# Minibinder mutations at a surface of segregation and condensation protein A

The target was bacterial segregation and condensation protein A, a subunit of the SMC complex that organizes the chromosome. Its site comprised two helical stretches and a loop.

Target sequence, possibly a single domain: MNQQLSYSLEVFEGPLDLLLYLIQQNKVSIYDIPIAEISKQYMEYLEKMKELNLEITSEFVAMAAQLLYIKSRMLLPVNPMVEEEEDPRTELVEKLLEYAKYKAKCLLKGTGAYWEIHDL

Starting minibinder, 75 residues: PSAAERLREIFELAAEDKLSASEISDEEIDEILDEMPVEDALIRLVHFLERVGPLTPDKRELGERFLEKIAERLQ

The two are predicted to dock like this:
């Protein structure tokens, strides 16, 4: 158990970096992402950035739109006329895993920016 | 305890300098990775590496051992 008693905002390299953090904090499998809850937390982080006058780049806005799209697709009933049912989270999971592989390699080689930003 | 819970505990203890890389065997790492989705283990490894900040040789060894075995399973 580790709680942060004073507020500090973690800085993420991009939306995928933030999403990986949220998935870990919620202790969920990447193969069963609770899109509604993760989207809510993602939007809350963006609001905190806005409150601190941090720039919200177009990449973060685009991911917000993608999360809302996935959420809307998951509210639709299963279509019995389709033999193969595609999980709308699949593309996001693939992007997250590719980014996670990259991040692990960078952090182990000492080239990851995250651990060098300990005073932010 | 589940494999995910065992992995979480290992990384928590290592981050607190209460577990060294020499205290966990390759066999125990293999057991954990065989009992959970390897992709989930990768995400937990990233979180551990981010949390600990500057890597000591011990934490780098632990991270490299986990990543090597994860990479083998992703082939």
């Amino acid at each position: 158990m580790n709680q942060q008693l004073s507020y500090s905002l973690e800085v993420f390299e991009g939306p995928l970096d933030l999403l990986l953090y949220l998935i870990q904090q919620n202790k969920v499998s990447i193969y069963d992402i609770p899109i509604a809850e993760i989207s809510k937390q993602y939007m809350e982080y963006l609001e905190k950035m806005k409150e601190l006058n941090l720039e919200i780049t177009s990449e973060f806005v685009a991911m917000a739109a993608q999360l809302l799209y996935i959420k809307s697709r998951m509210l639709l009933p299963v279509n019995p006329m389709v033999e193969e049912e595609e999980d709308p989270r699949t593309e996001l999971v693939e992007k997250l895993l590719e980014y996670a592989k990259y991040k692990a390699k960078c952090l182990l080689k000492g080239t990851g920016a995250y651990w060098e930003i300990h005073d932010l | 305890p589940s494999a995910a819970e065992r992995l979480r505990e290992i990384f928590e203890l290592a981050a607190e300098d209460k577990l060294s890389a020499s205290e966990i065997s390759d066999e125990e790492i293999d057991e954990i990775l065989d009992e959970m989705p390897v992709e989930d283990a990768l995400i937990r490894l990233v979180h551990f590496l981010e949390r600990v900040g500057p890597l000591t040789p011990d934490k780098r060894e632990l991270g490299e051992r986990f990543l090597e075995k994860i990479a083998e399973r992703l082939q």

The structures and binding effects described here were predicted by a model and are not experimental findings.

Helix 3 of the starting binder ran across the site. Binder Pro37, Glu39 and Asp40 met the target loop at Ser29, Ile30 and Tyr31, while binder Ile43 and His47 faced the target helix bearing Leu20 and Gln24. Other residues of helices 3 and 4 covered the target's second stretch, from Leu97 to Leu108. Each mutant was compared with its parent, the best design up to that point, and only superior mutants were carried forward.

## Around target Leu108

Leu49→Arg, in binder helix 3, was level with the parent by the score. The leucine had rested against target Ala104, Leu107 and Leu108. Arginine kept both leucine contacts and hydrogen-bonded to the Leu107 backbone, but left Ala104. The pose also shifted: binder Leu67 reached target Trp115, binder Val46 left target Ala100, and binder Leu55 and Glu64 left target Leu108. The gains and losses may have cancelled.

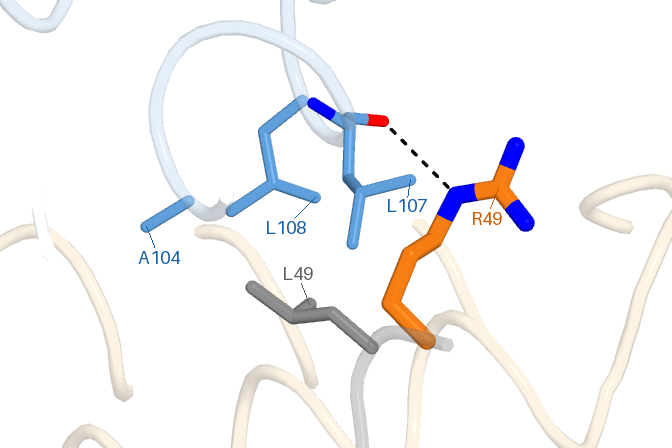
Leu49→Arg is shown with the old side chain in gray, the new one in orange, and target Ala104, Leu107 and Leu108 in blue. These views use one predicted model apiece and draw its polar contacts as dashes; the text counts only contacts that most of the models share.

Arg60→Phe, in helix 4, was inferior by the score. Arginine had only grazed target Leu108, whereas the ring packed against it, and binder Glu64 lost its own contact with that leucine. The new hydrophobic contact may simply have displaced an existing one while costing a polar side chain suited to the interface edge.

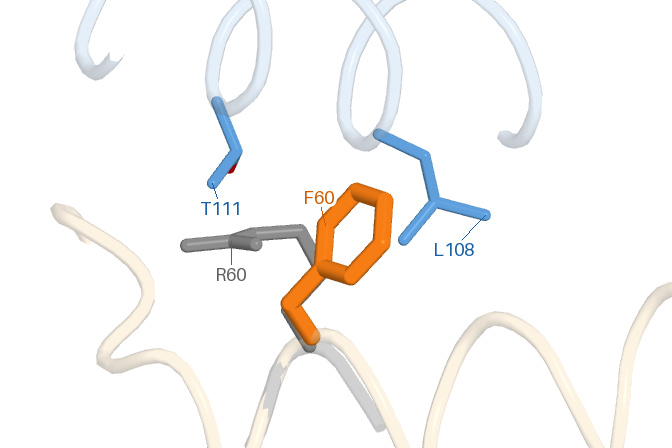
Arg60→Phe is shown beside target Leu108 and Thr111.

The score did not separate the loop mutant Pro54→Tyr from its parent. Neither side chain made steady contact with the target, so the added aromatic surface apparently went unused.

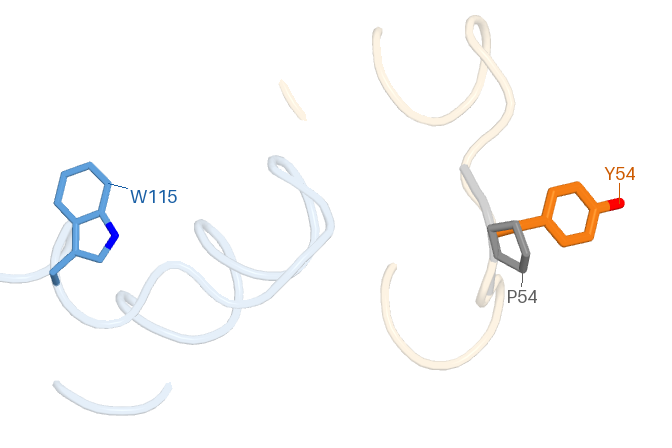
Pro54→Tyr is shown with target Trp115.

## The target loop from Ser29 to Tyr31

The helix 3 mutant Glu39→Gln/Asp40→Glu/Arg44→Glu scored as inferior. In the parent, binder Glu39 hydrogen-bonded to target Tyr31 and lay against Tyr31 and Leu97. Binder Asp40 bonded to target Ser29 and the Ile30 backbone, and Arg44 had no steady partner. The mutant could not be placed reliably on the target, so its contacts were unknown, and this comparison could not single out any one mutation.

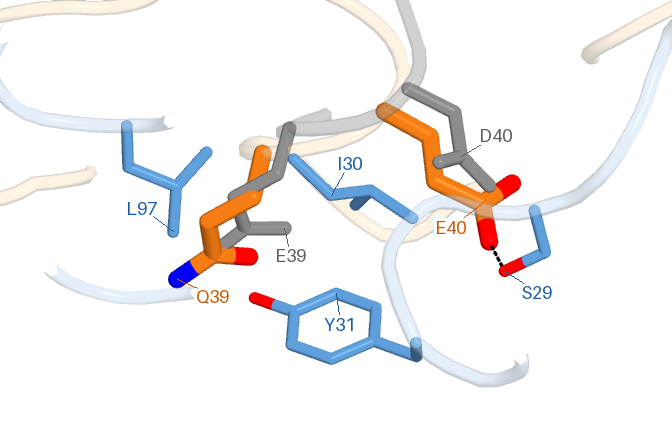
Glu39→Gln/Asp40→Glu is shown with target Ser29, Ile30, Tyr31 and Leu97.

Pro37→Val, in the loop before helix 3, was far superior by the score and became the parent. Both residues packed against target Tyr31, so the contacts did not explain the gain. Valine may have fitted the aromatic ring better, or removing proline's backbone constraint may have let the loop settle.

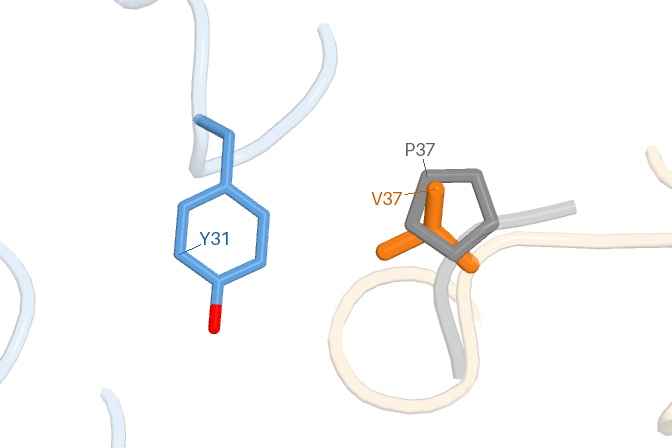
Pro37→Val is shown next to target Tyr31.

## Binder helix 4

With Gly63→Ala, the design was inferior to its Val37 parent. Either residue only brushed target Leu108, so the added methyl group brought no real packing. Binder Glu50 also lost a contact with target Leu107, but the contacts offered no clear cause.

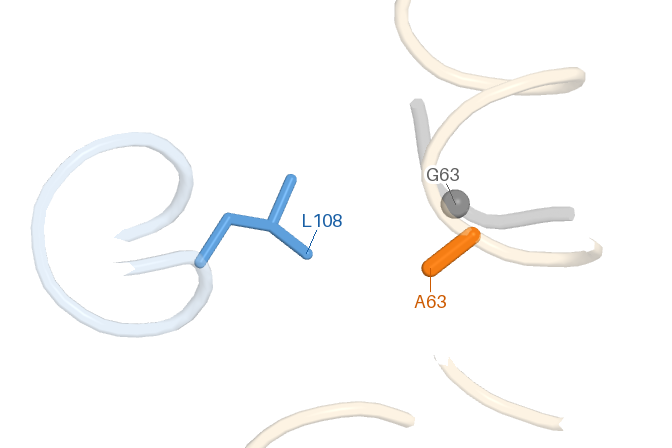
Gly63→Ala is shown near target Leu108.

Leu67→Tyr was superior by the score and was carried forward with Val37. In the parent, the leucine touched target Ala104, Leu108 and Leu120; tyrosine touched Ala104, Lys105 and Leu108. Its ring plausibly suited this mixed surface, covering nonpolar residues and the lysine's hydrocarbon stem while its hydroxyl tolerated water. Binder Glu50 again left target Leu107, which suggested that this loss alone had not caused the Ala63 result.

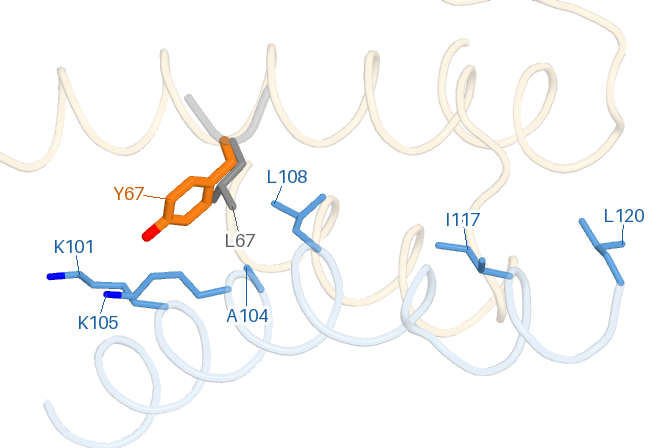
Leu67→Tyr is shown among target Lys101, Ala104, Lys105, Leu108, Ile117 and Leu120.

## Binder helix 3 and outlying positions

Ile43→Phe, in the center of the interface, was far inferior by the score. Isoleucine had fitted against target Leu20 and Ile30. Phenylalanine retained these and also reached Ile23, Leu96, Leu97 and Ala100. The ring was probably too bulky for the space between the target helices, in which case its extra neighbors reflected crowding.

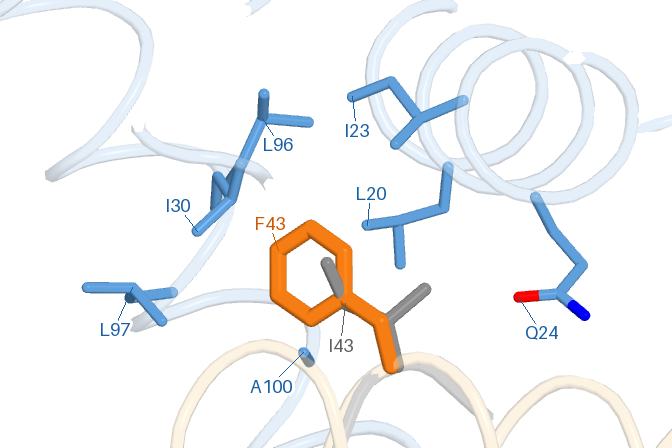
Ile43→Phe is shown with target Leu20, Ile23, Gln24, Ile30, Leu96, Leu97 and Ala100.

Glu5→Asp, in helix 1, left the score essentially unchanged. The mutation shortened an acidic side chain that had no lasting target contact before or after.

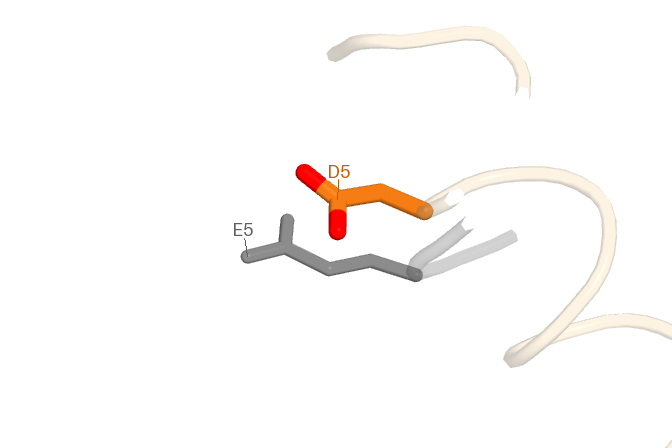
Glu5→Asp is shown with no target residue close enough to draw.

Asp40→Lys/Gly53→Ala/Leu55→Ile proved far inferior to the parent. Lys40 made no steady target contact, giving up aspartate's hydrogen bonds to target Ser29 and the Ile30 backbone. Binder Ile43 also left Ile30, although binder Leu49 gained contact with target Ala104. In the loop after helix 3, position 53 stayed clear of the target, and Ile55 touched target Leu108 as leucine had. Lys40 was the likeliest cause, since its charged amine cannot accept hydrogen bonds as a carboxylate does, but it was not tested alone.

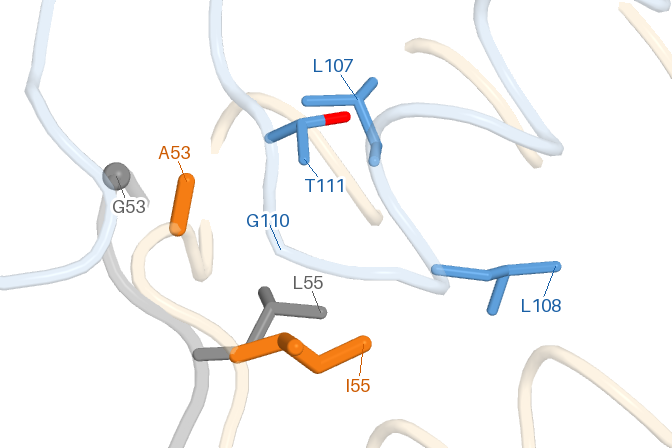
Gly53→Ala/Leu55→Ile is shown with target Leu107, Leu108, Gly110 and Thr111.

Asp34→Ser, in helix 2, scored on a par with the parent. Neither residue engaged the target steadily, and the negative charge there seemed dispensable.

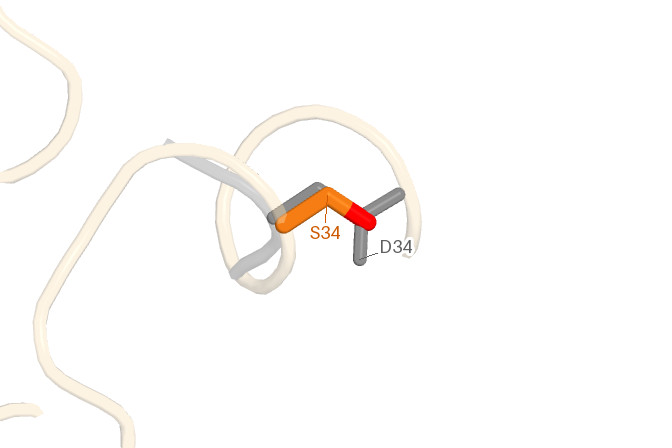
Asp34→Ser is shown without target residues, none being near enough to draw.

On its own, Asp40→Glu was inferior by the score. Glutamate preserved the packing against target Ser29 and the hydrogen bonds to Ser29 and the Ile30 backbone, and binder Leu49 picked up target Ala104. No lost contact therefore explained the result. The longer, more flexible side chain may have paid more to hold the same geometry. Every mutant that replaced Asp40 was inferior, consistent with a preference for a short carboxylate at this loop.

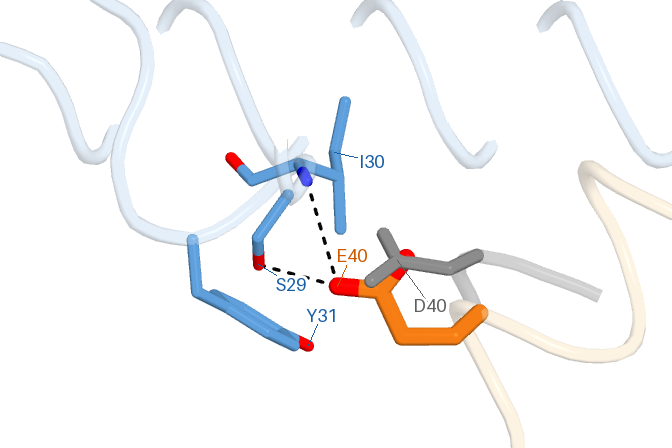
Asp40→Glu is shown facing target Ser29, Ile30 and Tyr31.

Leu42→Arg made no appreciable difference to the score. Both side chains lay against target Ala100 and Lys101. Arginine's aliphatic stem presumably stood in for leucine, with its charged tip free to turn away from the target lysine.

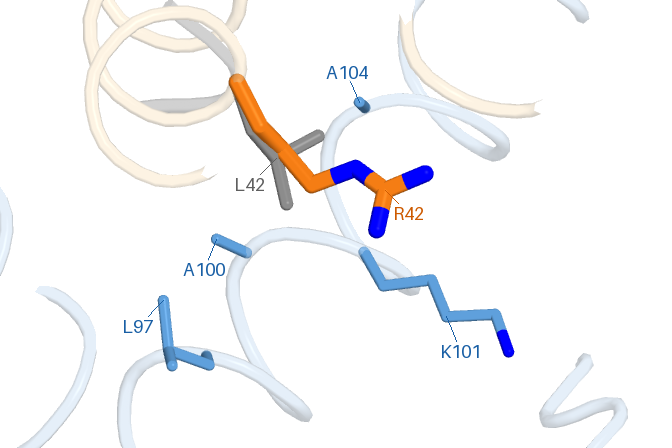
Leu42→Arg is shown with target Leu97, Ala100, Lys101 and Ala104.

## The rim near target Gln24

Arg44→Leu/Val52→Ala/Pro54→Glu was superior by the score, and all three mutations passed into the parent. Leu44 skimmed target Gln24 just as arginine had, while position 52 at the end of helix 3 and position 54 in the next loop remained without steady target contacts. Elsewhere, binder Arg8 came to rest against target Lys27. The benefit may have been indirect, through the binder's fold or its more negative charge near a lysine-rich site, and could not be assigned to one mutation.

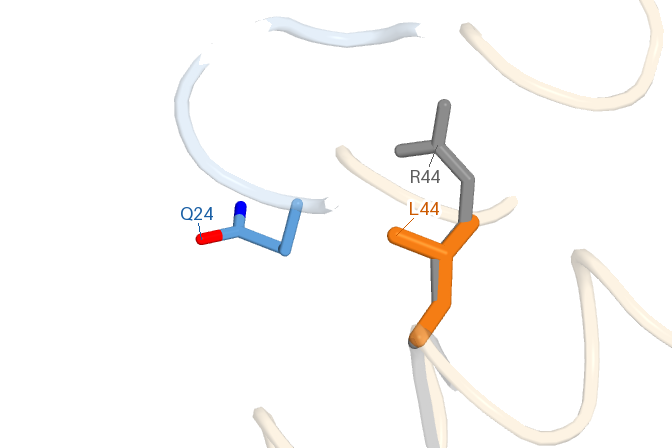
Arg44→Leu is shown beside target Gln24.

His47→Leu, in helix 3, was comparable to this new parent. Histidine had contacted only target Gln24; leucine added Leu20 and Tyr21, and binder Leu44 also settled against Gln24. The broader nonpolar contact brought no evident gain in predicted binding.

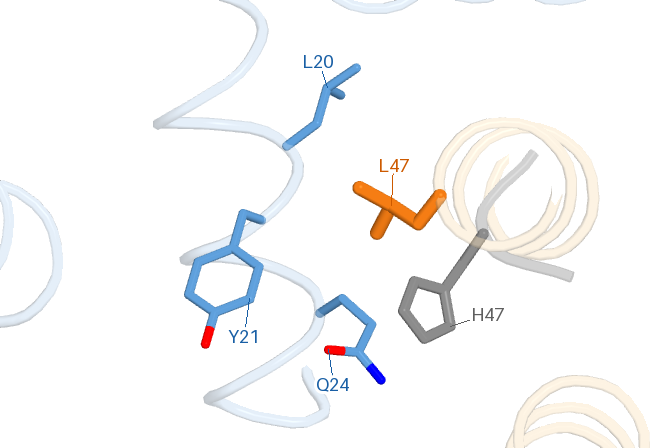
His47→Leu is shown with target Leu20, Tyr21 and Gln24.

For Leu44→Glu, the score stayed about where it was. Glutamate replaced a glancing contact with packing and a hydrogen bond to target Gln24, which binder Ile43 now touched as well. A hydrogen bond at the rim competes with water, which may have limited its value.

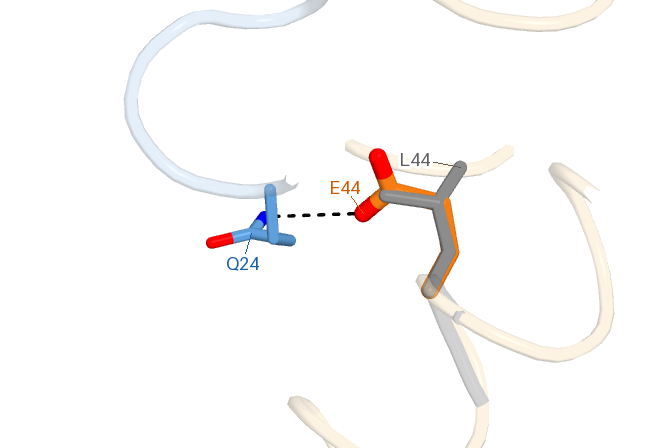
Leu44→Glu is shown next to target Gln24.

## The whole interface

The best design carried Pro37→Val/Arg44→Leu/Val52→Ala/Pro54→Glu/Leu67→Tyr. It was far superior to the start by the score, and its interface was predicted with confidence.

Final sequence: PSAAERLREIFELAAEDKLSASEISDEEIDEILDEMVVEDALILLVHFLERAGELTPDKRELGERFYEKIAERLQ

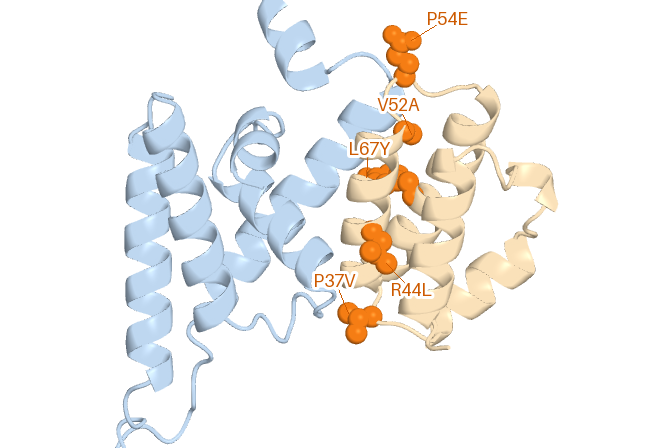
The final complex is shown with the target in pale blue, the binder in pale orange, and side chains that differ from the start as orange spheres.

At the target loop, the predictions favored valine over proline at binder position 37, against Tyr31, and aspartate at position 40, bonded to Ser29 and the Ile30 backbone. Binder Glu39 added a hydrogen bond to Tyr31, though it was never varied alone. In the center they favored a compact, branched Ile43 against target Leu20 and Ile30, and on helix 4 an aromatic Tyr67 across target Ala104, Lys105 and Leu108.

Binder Leu42, Val46, Leu49 and Leu55 supplied nonpolar cover from target Ala100 to Leu108, with arginine tolerated at 42 and 49. Binder Glu50 formed a salt bridge with target Lys103 but lay near the like-charged Asp17; neither it nor Val46 was mutated. Rim positions 44 and 47 accepted both polar and nonpolar side chains.

The predictions argued against phenylalanine at binder positions 43 and 60, alanine at 63, and glutamate or, less certainly, lysine at 40. Overall, they appeared to favor side chains of fitting size and shape over those that merely touched more of the target.